# Nanobody mutations at the helical face of a periplasmic mercury-binding protein

The target was the periplasmic component of a mercuric transport system from Alphaproteobacteria, and the sequence used may represent one domain of it. Its site was largely helical, comprising a principal helix with its preceding loop and part of a second helix.

Target sequence: MIRLIGATLVALPLASGGALAAERTVRLTVENMTCATCPIVVERSLKAVPGVDDVTVSMAEKSAIATFDDTKATVPALVDATTQAGFPSAQQR

Starting nanobody (VHH) sequence: QVQLVESGGGLVQAGGSLRLSCAASGFTSDDYVVAWYRQAPGKEREWVAAISIVSGSTRYADSVKGRFTISRDNAKNTVYLQMNSLKPEDTAVYYCNVFELLSRGGVGQYWGQGTQVTVSA

Predicted complex (target, then binder):
Amino acid sequence: MIRLIGATLVALPLASGGALAAERTVRLTVENMTCATCPIVVERSLKAVPGVDDVTVSMAEKSAIATFDDTKATVPALVDATTQAGFPSAQQR
Amino acid sequence: QVQLVESGGGLVQAGGSLRLSCAASGFTSDDYVVAWYRQAPGKEREWVAAISIVSGSTRYADSVKGRFTISRDNAKNTVYLQMNSLKPEDTAVYYCNVFELLSRGGVGQYWGQGTQVTVSA
Repeated sequence: MIRLIGATLVALPLASGGALAAERTVRLTVENMTCATCPIVVERSLKAVPGVDDVTVSMAEKSAIATFDDTKATVPALVDATTQAGFPSAQQR
Repeated sequence: QVQLVESGGGLVQAGGSLRLSCAASGFTSDDYVVAWYRQAPGKEREWVAAISIVSGSTRYADSVKGRFTISRDNAKNTVYLQMNSLKPEDTAVYYCNVFELLSRGGVGQYWGQGTQVTVSA
């Protein structure tokens, strides 16, 4: 009864407009945050990547948490963005 | 070429208020972060506050929270520091500092010349 059964295949979601939970959250370890303005610069470098929705930066933990649409952004692109701004980073497990 | 011009400093009695301005021009990007620093005679330069021009995100040093407000007027490419409840220990030269996020990656960093704030007891 019900519908074609609720969607079928993974290939379909791309055409259907993002039925998946497209958001992904990762934590990056961020180097060179030695100034009080640095967290805002890191935040802006990550938010400039298309698909990034939210960023939280902690100078005390030397980390950034980014939430993004993983159909638009990738972890390597996030790492590249902070690295180009002068803040090398890496995904934390 | 990038130019930063601070203004609005002066002499004020304790408990009074001043508003500093940092007018920016010559940037190739519209994504930049503006900070205020201050340096009192014989002391190290101290960070005061920062704002992202695009997002409006702000941060403040603990010593000024609740008394100082950083804000922006993007139409004028100007950032303000509203300083209320001023104390003699706020006496310093105040500097505007900018990080410009370049469109192809990387950052530029620029400093203004400073404006004197003097708070008398």

Numbering runs sequentially along each chain and follows no antibody scheme. All structures and binding outcomes here came from models, and none was measured. Mutations were made in the binder, and each trial was compared with the parent, the best design up to that point.

At the start, binder W47, R59, V33 and F99 covered the target stretch from A36 to V41. Binder D31, S52, V54 and L101 surrounded target R44, while V107 reached target A85 on the second helix.

## The surface around target T37 and V41

In trial 1, F99->K weakened predicted binding. This CDR3 phenylalanine had rested on target T37 and V41, and with lysine the complex could not be modelled reliably. In this parent, a flexible, charged chain may have been a poor substitute for the ring's nonpolar surface.

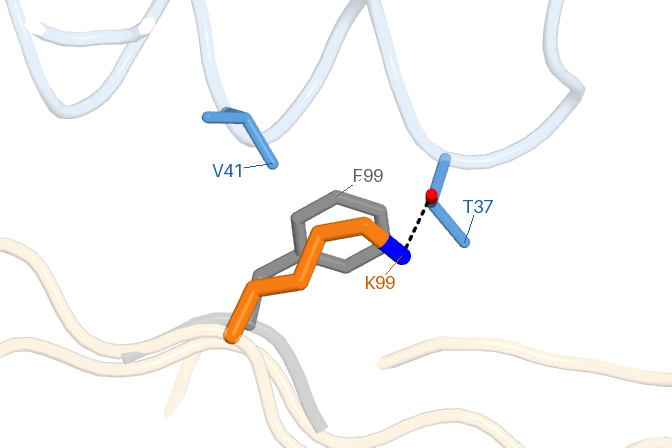
F99->K beside target T37 and V41, with the old side chain gray, the new one orange and target residues blue. These views use one predicted model apiece and draw its polar contacts as dashes; the text follows the consensus of the predictions, so the two can differ.

Trial 2, A50->F in CDR2, came out behind in the prediction. The alanine had only grazed target T37 and I40, which suggested room for a larger group, but the variant had no dependable placement to show how the ring fitted.

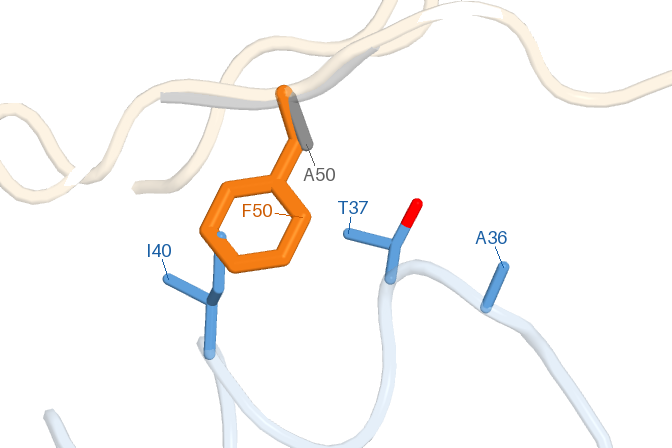
A50->F laid onto the parent's pose, near target A36, T37 and I40.

Trial 3 combined F99->L with G106->Q, and predicted affinity fell. It replaced both the ring over target T37 and V41 and a CDR3 glycine at the edge of target Q84 and A85. The binding mode became uncertain, and the two effects could not be separated.

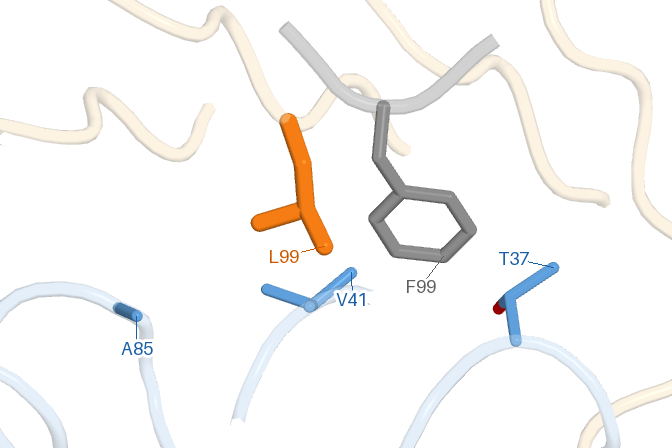
F99->L with target T37, V41 and A85.

With F99->I in trial 4, predicted binding was reduced, again without a trustworthy pose. Isoleucine is nonpolar but smaller and branched, so hydrophobicity alone was apparently not enough against target T37 and V41.

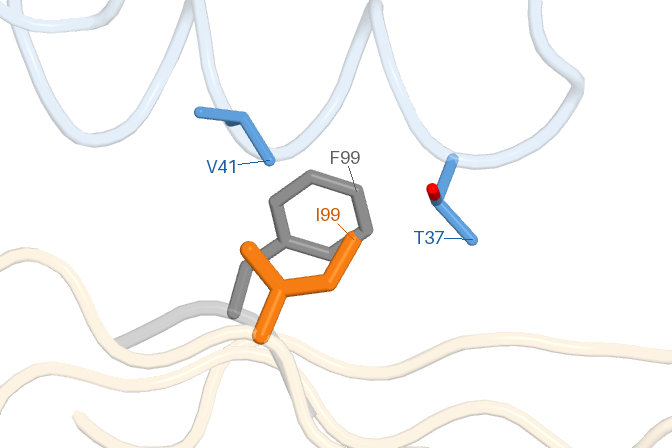
F99->I beside target T37 and V41.

## The flanks of target R44 and E43

Trial 5, V54->D in CDR2, was predicted to diminish binding. The valine had lain against target R44. Aspartate offered a complementary charge, but no reliable complex emerged, perhaps because this position needed nonpolar contact with the arginine's long side chain.

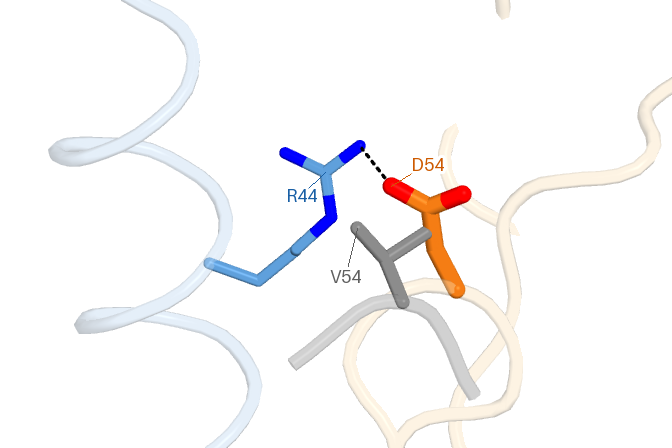
V54->D next to target R44.

In trial 6, Y32->R, V54->T and F99->N together gave weaker predicted binding. Y32 in CDR1 had made no stable contact, whereas the other mutations put polar groups where the binder had packed against target R44, T37 and V41. That may explain the unresolved pose, although no mutation was isolated.

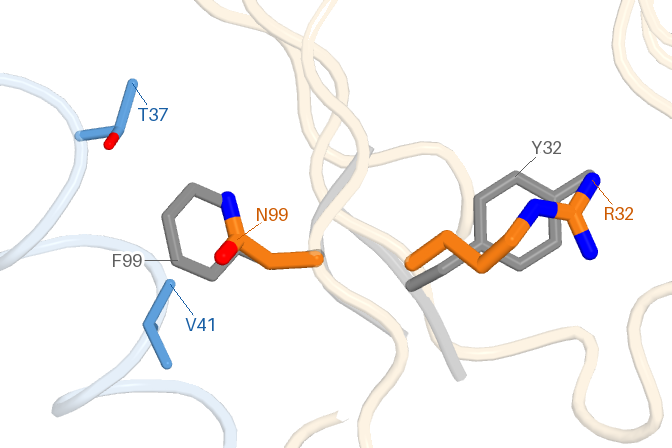
F99->N and Y32->R, with target T37 and V41.

Predicted affinity fell with D31->N in trial 7. This CDR1 aspartate had formed a salt bridge with target R44, and the variant could not be placed with confidence. Asparagine is similar in size but neutral, which suggested that the charge mattered.

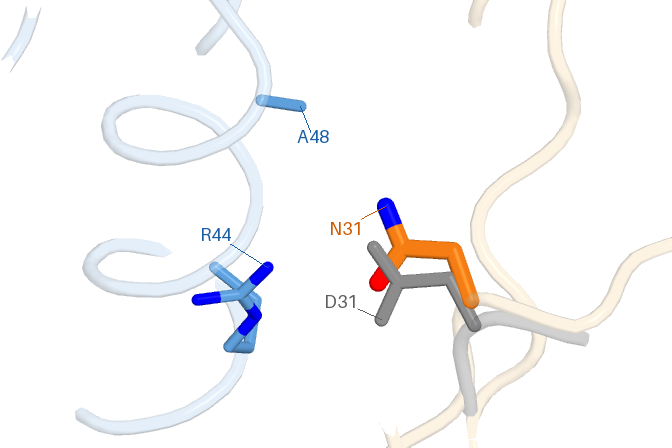
D31->N near target R44 and A48.

Trial 8 paired Y32->R with S57->K, and predicted binding improved. In CDR2, the short serine had scarcely reached target I40 and E43, whereas the lysine formed a salt bridge with E43. Binder D31 also gained packing against target R44, and V33 against target T37. Position 32 still made no stable contact, so the new charge pair was the likelier, though unproven, cause. Both mutations were carried forward.

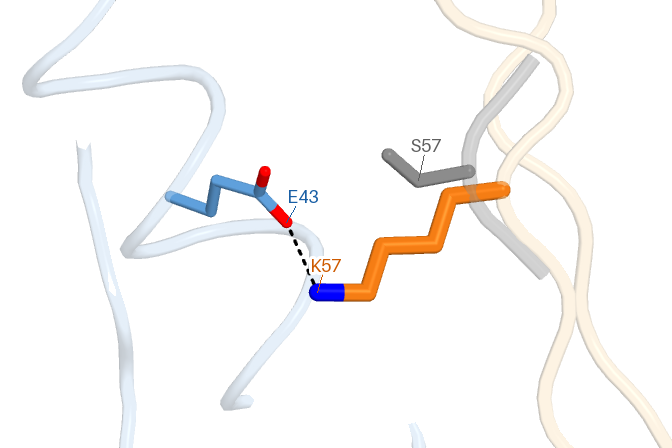
S57->K beside target E43.

## CDR3 and the neighbouring CDR2 surface

In trial 9, G108->W came out behind in the prediction. Neither residue at this CDR3 position held a steady contact with the target, so the contacts did not explain the result.

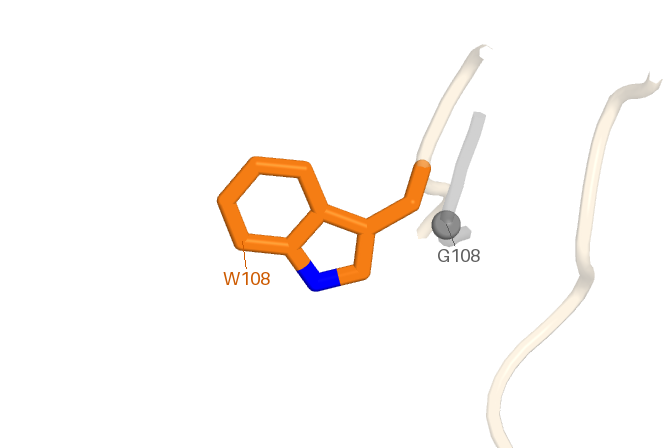
G108->W, with no target residue close enough to be drawn.

Trial 10 applied F99->K to the current parent, and predicted binding was again weaker. Removing the ring from target T37 and V41 left no well-defined complex, even with K57 present.

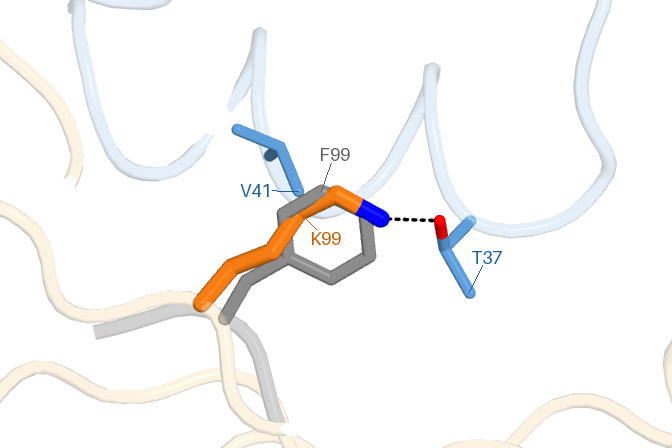
F99->K with target T37 and V41.

G106->Q alone, in trial 11, lowered predicted affinity. Like the glycine, the glutamine only brushed target Q84. Neighbouring binder G105 gained a backbone-to-backbone hydrogen bond with target A85, yet the design fared worse, for reasons the contacts did not reveal.

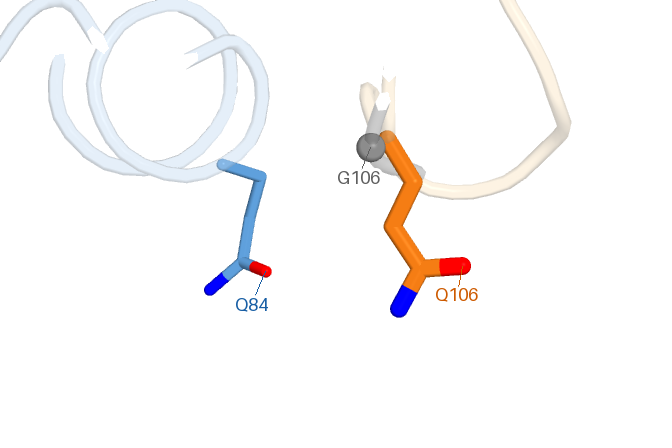
G106->Q near target Q84.

Trial 12 returned to A50->F, and this time predicted affinity rose. The ring packed against target T37 and I40, which alanine had hardly reached, and binder S52 settled against I40. In exchange, binder V33 lost its packing on T37, W47 its hydrogen bond to T37, and R59 its hydrogen bond to the backbone of target A36. The added nonpolar contact presumably outweighed these losses, and F50 was retained. Only R32 and K57 distinguished this background from that of trial 2, so the ring's value appeared to depend on one or both.

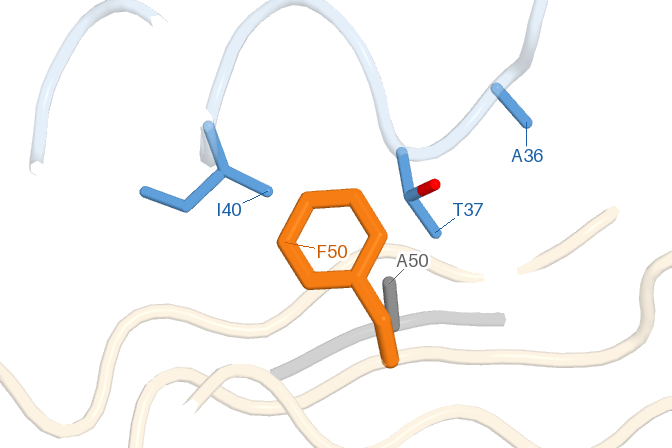
A50->F with target A36, T37 and I40.

## From target R44 to the second helix

Trial 13 introduced D31->S, L101->Y and V107->I, and predicted binding was far weaker. Serine could not preserve the salt bridge with target R44, while the CDR3 mutations enlarged residues already resting on target R44 and S45 (L101) and on A85 (V107). Lost charge or crowding could have contributed, but no credible pose distinguished them.

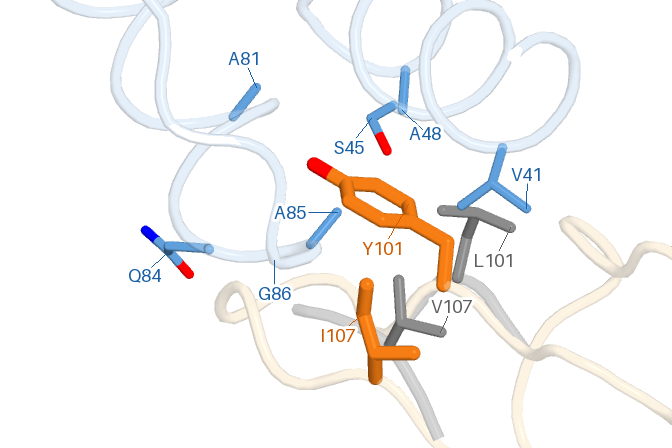
L101->Y and V107->I laid onto the parent's pose, near target V41, S45, A48, A81, Q84, A85 and G86.

In trial 14, G106->Q was predicted to diminish binding sharply. The glycine had lain at the margin of target Q84 and A85, and the variant lacked a reliable placement. So slight a contact did not account for so large a loss.

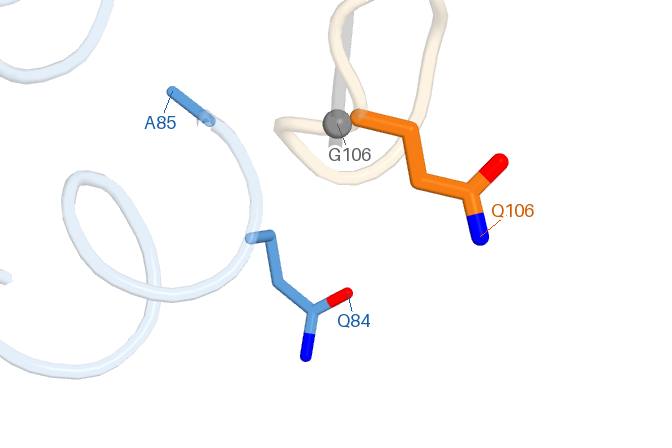
G106->Q beside target Q84 and A85.

Trial 15 brought together F99->K, G106->Q and G108->W, and came out ahead in the prediction. In this parent F99 packed only on target V41. The lysine kept that contact, plausibly through its aliphatic stem, and added a hydrogen bond to target T37. Q106 merely skimmed target Q84, and W108 had no stable contact. Binder V33 regained its packing on T37, and G105 formed the backbone hydrogen bond with target A85.

All three mutations were kept, although each had been unfavorable alone. With F50 now covering T37, the ring at 99 may have become dispensable, but no variant separated that possibility from cooperation among the CDR3 mutations.

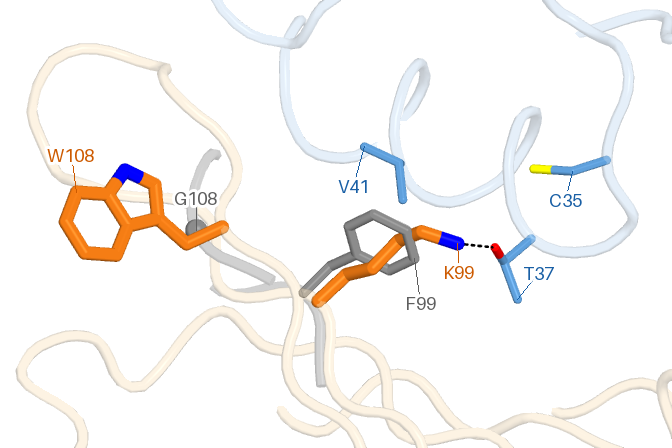
F99->K and G108->W, with target C35, T37 and V41.

## The loops bordering the principal helix

Predicted binding was stronger after I53->T in trial 16, and the mutation joined the parent. Neither side chain at this CDR2 position steadily touched the target, but binder V33 gained packing against target V41. The effect was probably indirect, perhaps a small adjustment of the loops.

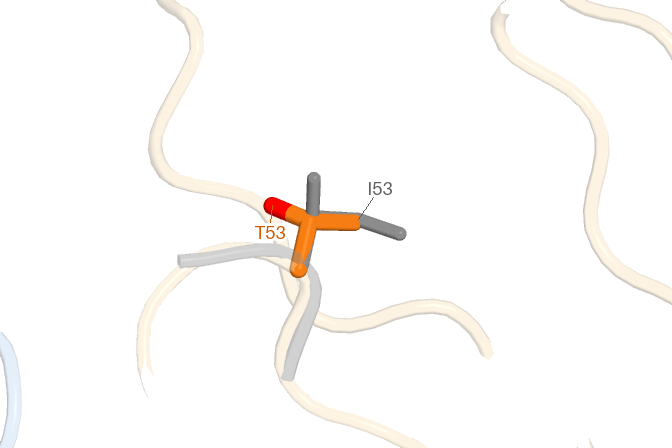
I53->T, with no target residue within drawing range.

With L101->T in trial 17, predicted affinity fell steeply and the binding mode became uncertain. Leucine had packed against target R44 and S45, a surface that the shorter, more polar threonine probably could not cover.

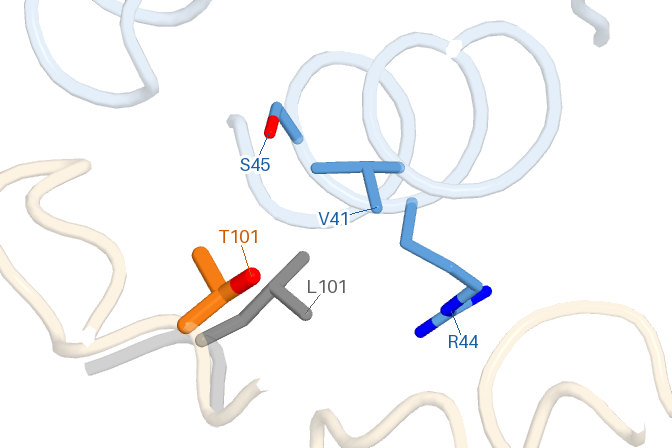
L101->T laid onto the parent's pose, beside target V41, R44 and S45.

Trial 18, comprising A35->S, K57->H and G105->Y, came out far behind in the prediction. Binder A35 had only just touched target T37. K57 had packed on target I40 and E43 and formed a salt bridge with E43, which a shorter, mostly neutral histidine was unlikely to maintain. Tyrosine might also have obstructed the backbone approach of position 105 to target A85. Without a dependable pose, the cause remained open.

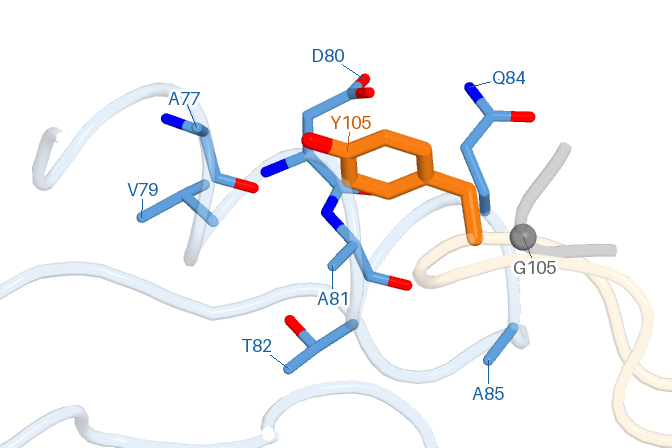
G105->Y laid onto the parent's pose, near target A77, V79, D80, A81, T82, Q84 and A85.

In trial 19, D31->R greatly reduced predicted binding and yielded no convincing complex. The aspartate had both packed and formed a salt bridge with target R44. Arginine presumably replaced that attraction with repulsion, consistent with the earlier losses whenever this acid was removed.

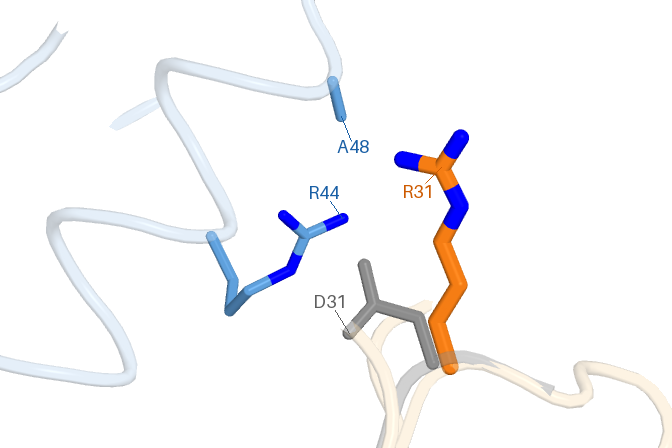
D31->R laid onto the parent's pose, near target R44 and A48.

## The interface as a whole

The best design was that of trial 16, carrying Y32->R, A50->F, I53->T, S57->K, F99->K, G106->Q and G108->W. Its predicted binding was far stronger than that of the starting nanobody, although confidence in the modelled interface was only moderate.

Final nanobody sequence: QVQLVESGGGLVQAGGSLRLSCAASGFTSDDRVVAWYRQAPGKEREWVAFISTVSGKTRYADSVKGRFTISRDNAKNTVYLQMNSLKPEDTAVYYCNVKELLSRGQVWQYWGQGTQVTVSA

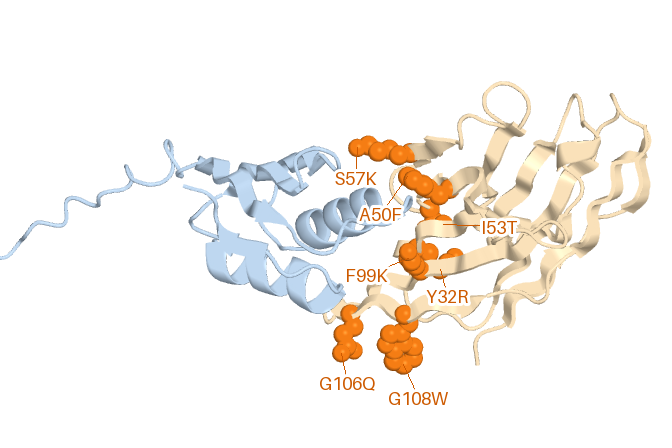
The final complex, with the target pale blue, the binder pale orange and side chains that differ from the start as orange spheres.

The predictions favored complementary charges along the principal helix: an aspartate at binder position 31 for target R44, and a lysine at 57 for target E43. They also favored nonpolar side chains, V54 and L101, around R44. Target A36, T37, I40 and V41 were covered by binder W47, F50, V33 and S52, with the ring at 50 helping only once R32 and K57 were present. Position 99 favored phenylalanine, except that lysine was accommodated alongside F50, Q106 and W108. At the second helix, binder V107 and the backbone of G105 engaged target A85.

The predictions argued against removing the acid at 31, placing aspartate at 54 or shortening L101 to threonine. More tentatively, since these were tested only in combination, they disfavored replacing K57 or enlarging positions 101, 105 and 107. The CDR3 mutations K99, Q106 and W108 were favored as a set, with no support for introducing them singly.